# Editing an antibody Fv against TusB

The target was the sulfur transfer complex subunit TusB from Gallibacterium.

Target sequence: MLYTFANRQYDIQWLQQIFQQLTAQDMVLLWQDGVLLPLKYPTLFNQLAQYLLLENDVAARGIAPVLSKIATNAKCIDLSQTVQITEDYYPQINL

Starting VH and VL, numbered sequentially along each chain: VH: QVQLVQSGAEVKKPGASVKVSCKAFGYTFTRYDIHWVRQAPGQGLEWVGWINPKVGKTNYAQKFQGRVTMTRDTSISTAYMELSRLRSDDTAVYYCARGGRYFNQLDIWGQGTMVTVSS VL: DIQMTQSPSSVSASVGDRVTIACRASESVRSFLNWYQQRPGKAPQLLIYAAKNLQSGVPSRFSGSGSGTDFTLTINSLQPEDFATYYCQQSDSSSLTFGGGTKLEIK

Folding the sequences together gives this model.
């Protein structure tokens, strides 16, 4: 399942419940203001083995250097990889 | 059952070329990259390159640039690695391995193909 | 290319021991560090991905830690089947590199 997060803030207990249910068939993608979430909840996102950030939204907010230090288990992807990810993880859930 | 099955051992003379095949079973071939890794006798692992089977894009280690060509045939779920202008120090076991597109961990490996280059 | 240095190059230990293997990158690879086990005459097998995450089917006596440049593989309560060579590999760059390997021998 592909979980996408677009907002800068969520209820932390609700996020914890979602992350606890993730399996190897699931992936987390942060885009829009969601790219700020690892800065706001670093301990929570460090529990994920791996997750993805849309590079355009990271660059637009000028946060790539600080994310590289804090979100060490995340990779940036481009738009073409975003299209490909829906073939790899489905269905998509926008949150 | 997910597996990669490689072609048999090869013996070549210096200056020749070798083409090793890697056939995928039990998964959608075009969803994962295929990496090639070699191991000379008694030595460690050396990454040669990868191919994206969906679009045919490749990335080669600088050491092999100009001598290696990676291709695939999606109709038979098979990847190929061709190494040209063989030298004795190309003697190695050549592995293919499946890699994830986003994080590149090599989670499924072929059995290896011994390539011996001797005069 | 990012150079990966493993230490020690070999280690001798007994069944039941705790063994620690180190891997150092020449520059930060963040958490994108994988560990492989290779038994004699066999292909490598993925043990750990993203520094600390066990691959499916890997016994819990294996653990990984580290980020940036310094990484550790730990085997708690060594078993006879753990007699193998262990390789680290960075996957942060598009050009992957392996460490030189650590051969684990049972006394």

All structures and changes in binding described here were computed, not measured.

## Trial 1: VL F32→W

VL F32→W caused a large predicted loss against the starting design. In CDR-L1, the phenylalanine had packed against target N73, A74 and K75, whereas the tryptophan variant could not be placed reliably. The larger ring may not have fitted this surface.

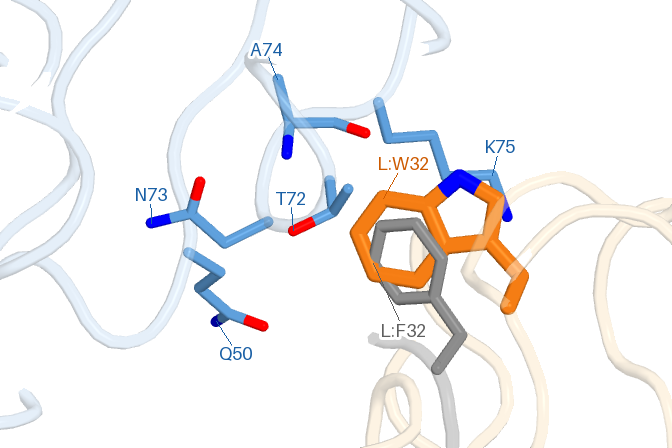
VL F32→W beside target N73, A74 and K75, with the old side chain gray, the new one orange and target residues blue. These views use one predicted model apiece and draw its polar contacts as dashes; the description keeps to bonds found in a majority of the models.

## Trial 2: VL Y49→F

With VL Y49→F, predicted affinity was higher, and the variant became the running best. The framework tyrosine had rested against target Q50; phenylalanine kept that contact and also reached target A49. Removing the hydroxyl probably let the ring settle against this loop without burying a polar group.

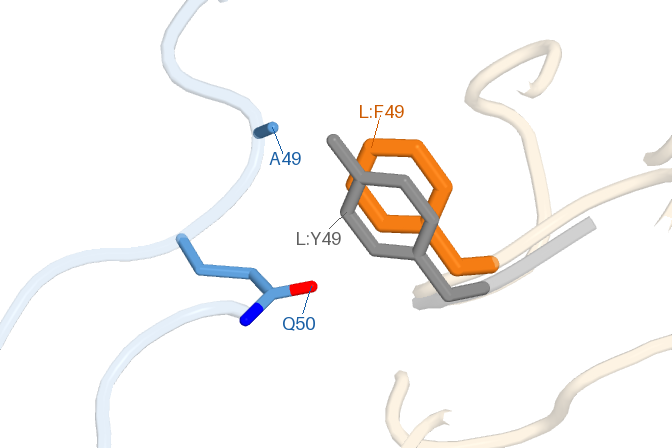
VL Y49→F beside target A49 and Q50.

## Trial 3: VL S31→K and VL F32→N

The calculation strongly disfavored VL S31→K with VL F32→N, both in CDR-L1. Lysine kept the backbone hydrogen bond and packing with target T72 and added packing on target N73, but gave up serine's side-chain hydrogen bond. Asparagine only grazed target K75, where phenylalanine had covered target N73 through K75. VL K52 also lost its hydrogen bond to the backbone of target N46. The missing aromatic surface was a plausible cause, though this trial did not separate the edits.

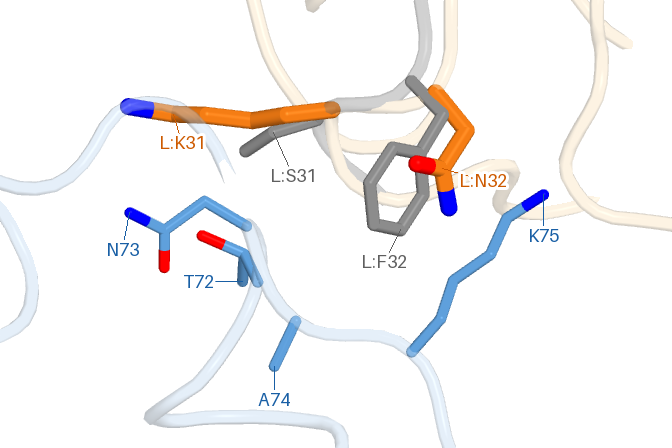
VL S31→K and VL F32→N beside target T72, N73, A74 and K75.

## Trial 4: VH G100→E and VL R30→G

Together, VH G100→E and VL R30→G gave a predicted gain, and both were carried forward. In CDR-H3, glycine had made no lasting contact, while glutamate hydrogen-bonded to target Y89. In CDR-L1, arginine had packed against target T72 and bonded to the backbone of target A74; glycine merely brushed T72. VH Y102 also gained a hydrogen bond to target Q84. The new polar contacts may have outweighed those surrendered, but neither edit could be credited alone.

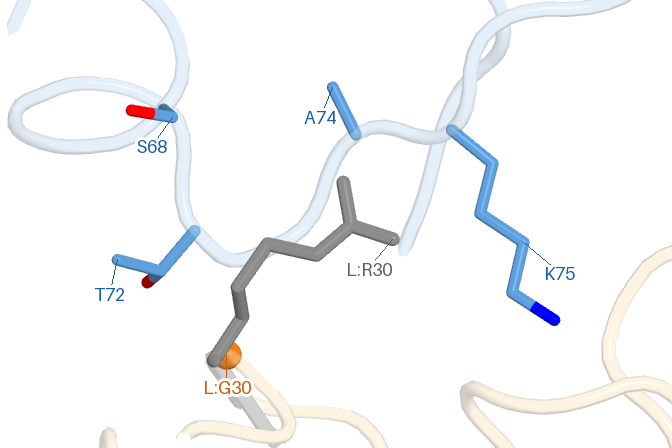
VL R30→G beside target S68, T72, A74 and K75.

## Trial 5: VH Y102→M

Predicted affinity was much lower after VH Y102→M. This CDR-H3 tyrosine had packed against target L52, I85 and Y89 and hydrogen-bonded to target Q84, D88 and the I85 backbone, while its own backbone bonded to target K75. The variant had no dependable binding geometry. Methionine offered neither a rigid ring nor a hydroxyl, and this partly polar site probably used both.

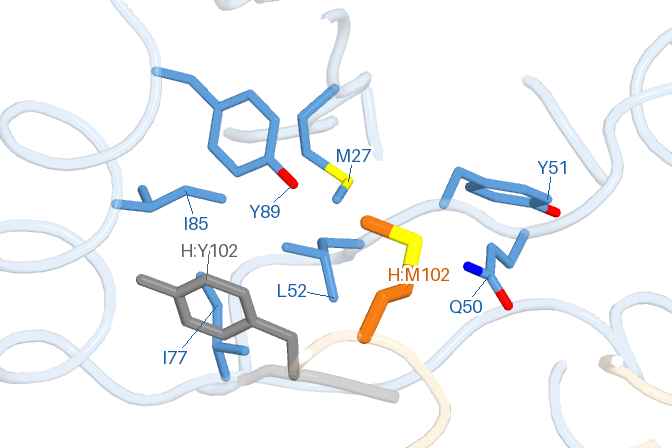
VH Y102→M, overlaid on the earlier design's pose, near target L52, I85 and Y89.

## Trial 6: VL S31→D and VL N53→Y

Pairing VL S31→D with VL N53→Y produced a large predicted loss. Serine had hydrogen-bonded to target T72 and lain against T72 and N73, while the CDR-L2 asparagine had contacted target A49. The variant's placement was uncertain, leaving no new contacts to explain the result. A negative charge close to the target backbone or a bulky ring could each have interfered.

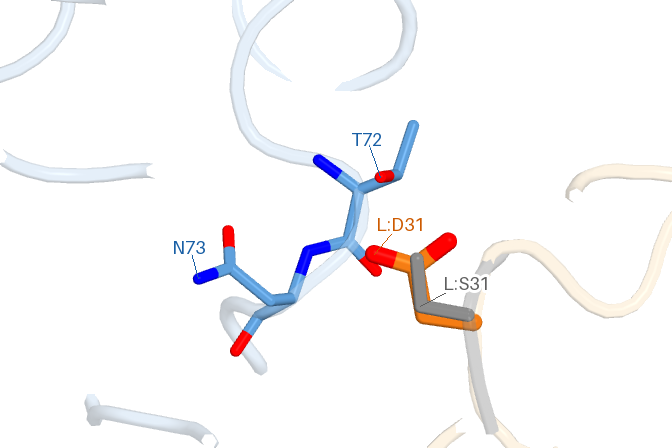
VL S31→D, overlaid on the earlier design's pose, near target T72 and N73.

## Trial 7: VH R31→S and VH F103→L

The modelled interface deteriorated sharply with VH R31→S and VH F103→L. The CDR-H1 arginine had leaned on target D88 and bonded to its backbone. The CDR-H3 phenylalanine had nestled among target M27, Q50, Y51, L52 and K75. No trustworthy complex emerged afterwards. Leucine may have underfilled that site, although removing the arginine could also have mattered.

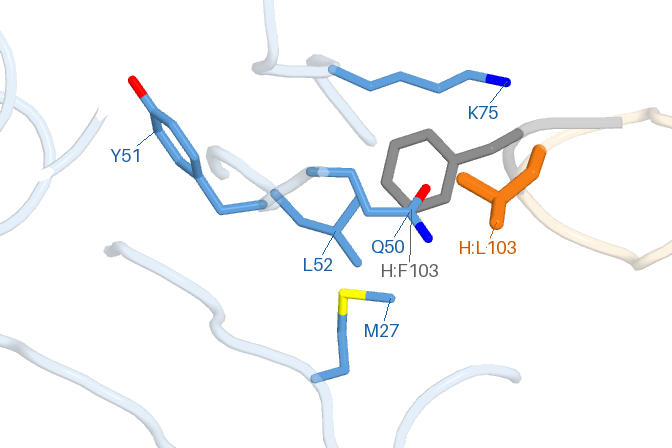
VH F103→L among target M27, Q50, Y51, L52 and K75.

## Trial 8: VH V55→N and VL S31→K

The combination of VH V55→N and VL S31→K was favored by the calculation and became the running best. In CDR-H2, valine had made no persistent contact, and asparagine lightly touched target Q84. Lysine lost serine's side-chain hydrogen bond but preserved the backbone bond to target T72 and packing on T72 and N73. Elsewhere, VH K54 gained packing on target E87, and VH R101 replaced VH R31 in packing on target D88.

These shifts may have helped, though neither edit was isolated. Because lysine was tolerated here, VL F32→N became the likelier source of the loss in trial 3.

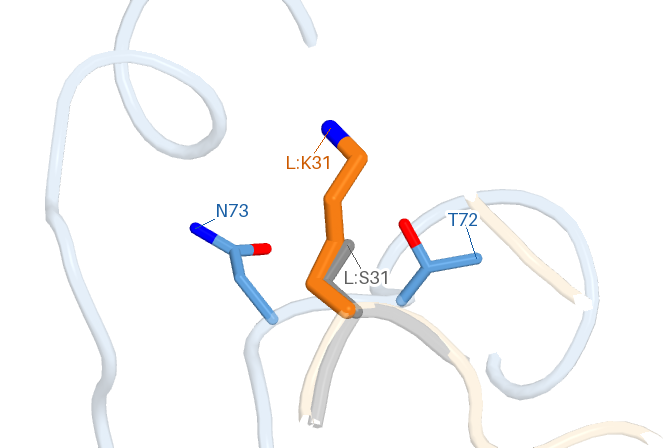
VL S31→K beside target T72 and N73.

## Trial 9: VH Y32→R and VH F103→I

VH Y32→R with VH F103→I left predicted affinity far below the running best. The CDR-H1 tyrosine had only skimmed target Q25, whereas the phenylalanine had packed broadly around target M27 and L52. The variant could not be positioned with confidence. Branched isoleucine was perhaps a poor substitute for a flat ring, but the added charge could not be ruled out.

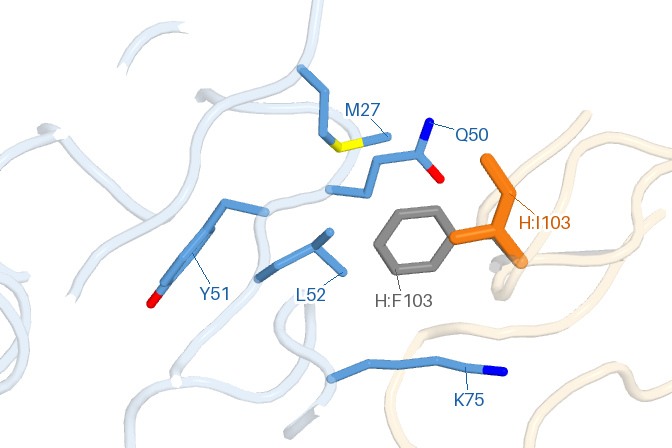
VH F103→I among target M27, Q50, Y51, L52 and K75.

## Trial 10: VH Y102→H and VL A50→Y

A large predicted loss followed VH Y102→H and VL A50→Y. Tyrosine had combined packing and hydrogen bonding around target I85, and the CDR-L2 alanine had made glancing contact with target A49 and Q50. The new arrangement remained unresolved. Histidine may have been too short to reach tyrosine's partners, and the ring at VL position 50 may have crowded the target loop.

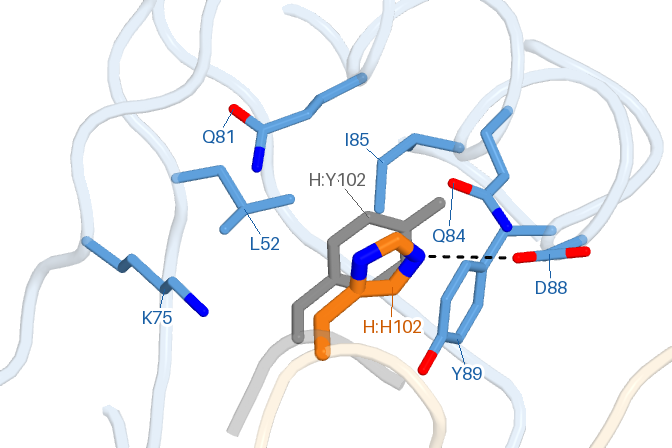
VH Y102→H near target L52, Q84, I85, D88 and Y89.

## Trial 11: VH R101→Q and VH F103→L

VH R101→Q plus VH F103→L was strongly disfavored by the calculation. The CDR-H3 arginine had lain against target Q84 and D88 and formed a salt bridge with the latter. The variant yielded no reliable complex. Neutral glutamine could not supply that charge pairing, and leucine again removed the ring beside target M27, so either edit could have contributed.

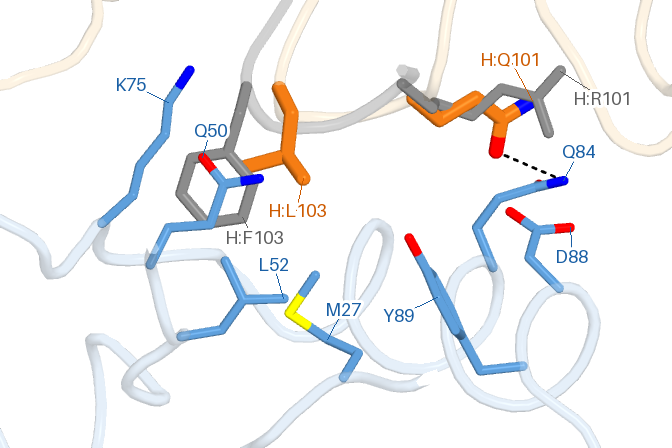
VH R101→Q and VH F103→L near target M27, L52, Q84 and D88.

## Trial 12: VL D92→I

Predicted affinity was essentially unchanged by VL D92→I, and the edit was not kept. Both side chains at this CDR-L3 position scarcely reached target K75. Packing on target D88 passed from VH R101 back to VH R31. Tolerance of such different chemistry suggested a peripheral position.

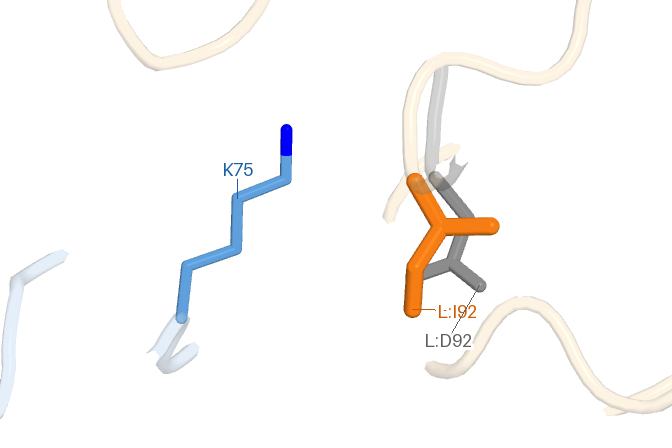
VL D92→I beside target K75.

## Trial 13: VH Y102→R and VH F103→L

With VH Y102→R and VH F103→L, the modelled interface deteriorated severely. The neighboring rings had both packed against target L52 and together stretched from target M27 to Y89. Without them, no convincing placement was found. A flexible, charged arginine and a smaller leucine probably matched this largely hydrophobic surface poorly.

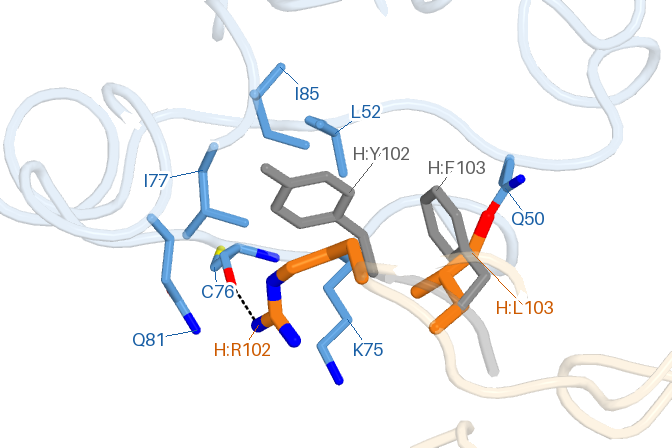
VH Y102→R and VH F103→L near target Q50, L52, K75 and I85.

## Trial 14: VH R101→K

VH R101→K lowered predicted affinity. Lysine retained the salt bridge with target D88 but lost arginine's packing against target Q84 and D88. Positive charge alone therefore seemed insufficient: the broad, flat guanidinium group probably supplied useful contact surface too.

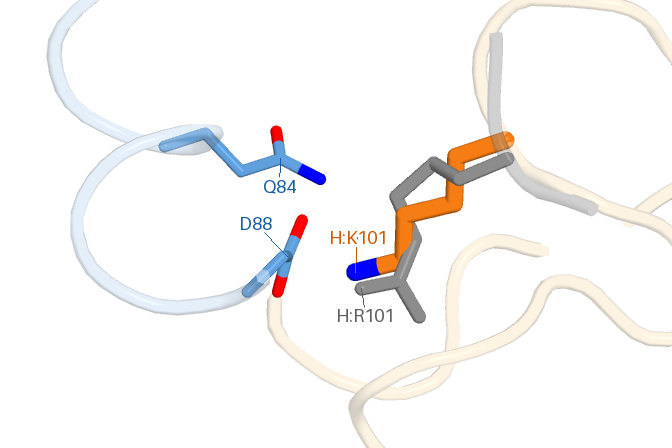
VH R101→K beside target Q84 and D88.

## Trial 15: VH N55→G and VL N53→L

Combining VH N55→G and VL N53→L brought a large predicted loss. Glycine gave up a faint contact with target Q84, while leucine packed on target A49 as asparagine had. Elsewhere, VH E100 lost its hydrogen bond to target Y89, and VH K54 and R101 stopped packing on target E87 and D88, respectively. New packing of VH R31 on target D88 and VL A50 on target Q50 apparently did not compensate. Contacts at the edited sites explained little, so the effect may have been indirect.

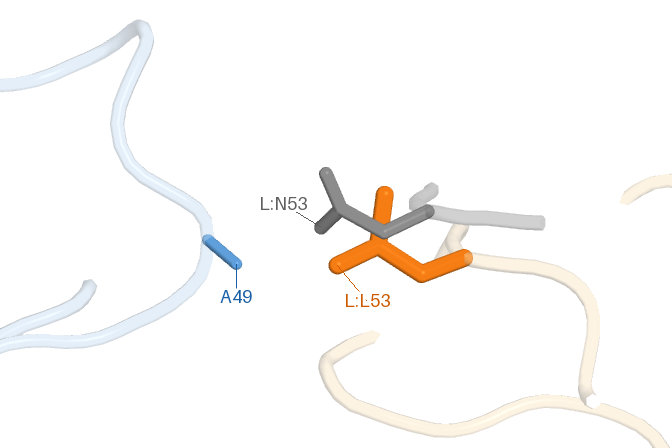
VL N53→L beside target A49.

## Trial 16: VH F103→V and VL N53→P

Predicted affinity fell steeply with VH F103→V and VL N53→P. Valine retained packing only on target Q50, losing target M27, Y51, L52 and K75, and proline hardly reached target A49. VH Y102 lost its hydrogen bond to target Q84 and traded packing on target Y89 for Q81, while VH R31 gained packing on target D88 and Y89. The small valine may have unsettled CDR-H3, and proline may have distorted CDR-L2.

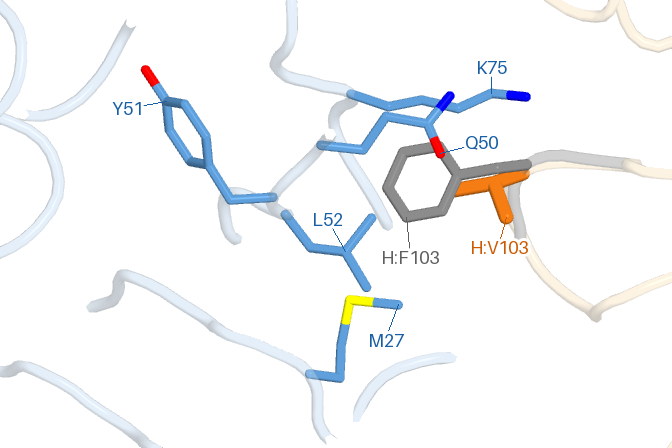
VH F103→V among target M27, Q50, Y51, L52 and K75.

## The final design: VH V55→N, VH G100→E, VL R30→G, VL S31→K and VL Y49→F

The overall best was the design from trial 8, which also carried the edits from trials 2 and 4. Its modelled interface was confident, and its predicted affinity was much higher than the starting design's.

Final sequences: VH: QVQLVQSGAEVKKPGASVKVSCKAFGYTFTRYDIHWVRQAPGQGLEWVGWINPKNGKTNYAQKFQGRVTMTRDTSISTAYMELSRLRSDDTAVYYCARGERYFNQLDIWGQGTMVTVSS VL: DIQMTQSPSSVSASVGDRVTIACRASESVGKFLNWYQQRPGKAPQLLIFAAKNLQSGVPSRFSGSGSGTDFTLTINSLQPEDFATYYCQQSDSSSLTFGGGTKLEIK

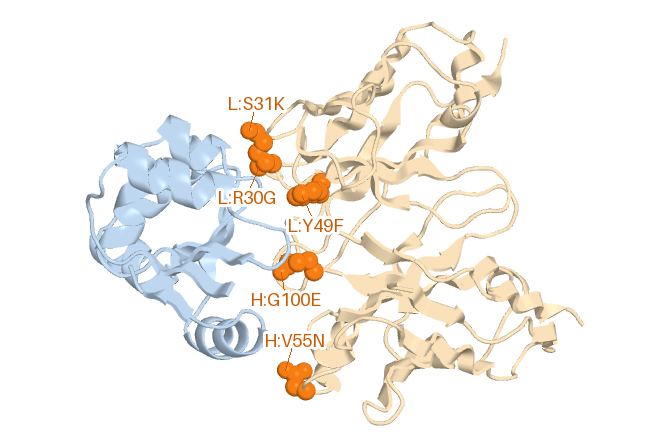
The final complex, with the target pale blue, the binder pale orange and side chains that differ from the start as orange spheres.

## What the predictions favored against TusB

The predictions favored an aromatic core: tyrosine at VH 102 to pack and hydrogen-bond around target I85, phenylalanine at VH 103 against target M27 and L52, and phenylalanine at VL 32 across target N73 through K75. At VL 49, phenylalanine was preferred to tyrosine.

Around this core, the favored design paired VH R101 with target D88, VH K54 with target E87, and VH E100 with target Y89. VL 31 held target T72 through its backbone, with either serine or lysine.

The changes to avoid, by these calculations, were replacing any core ring, even with a larger one at VL 32, and substituting lysine for VH R101. Every variant that replaced VL N53 was also disfavored, but each carried a second edit, so the case for keeping that asparagine was less certain.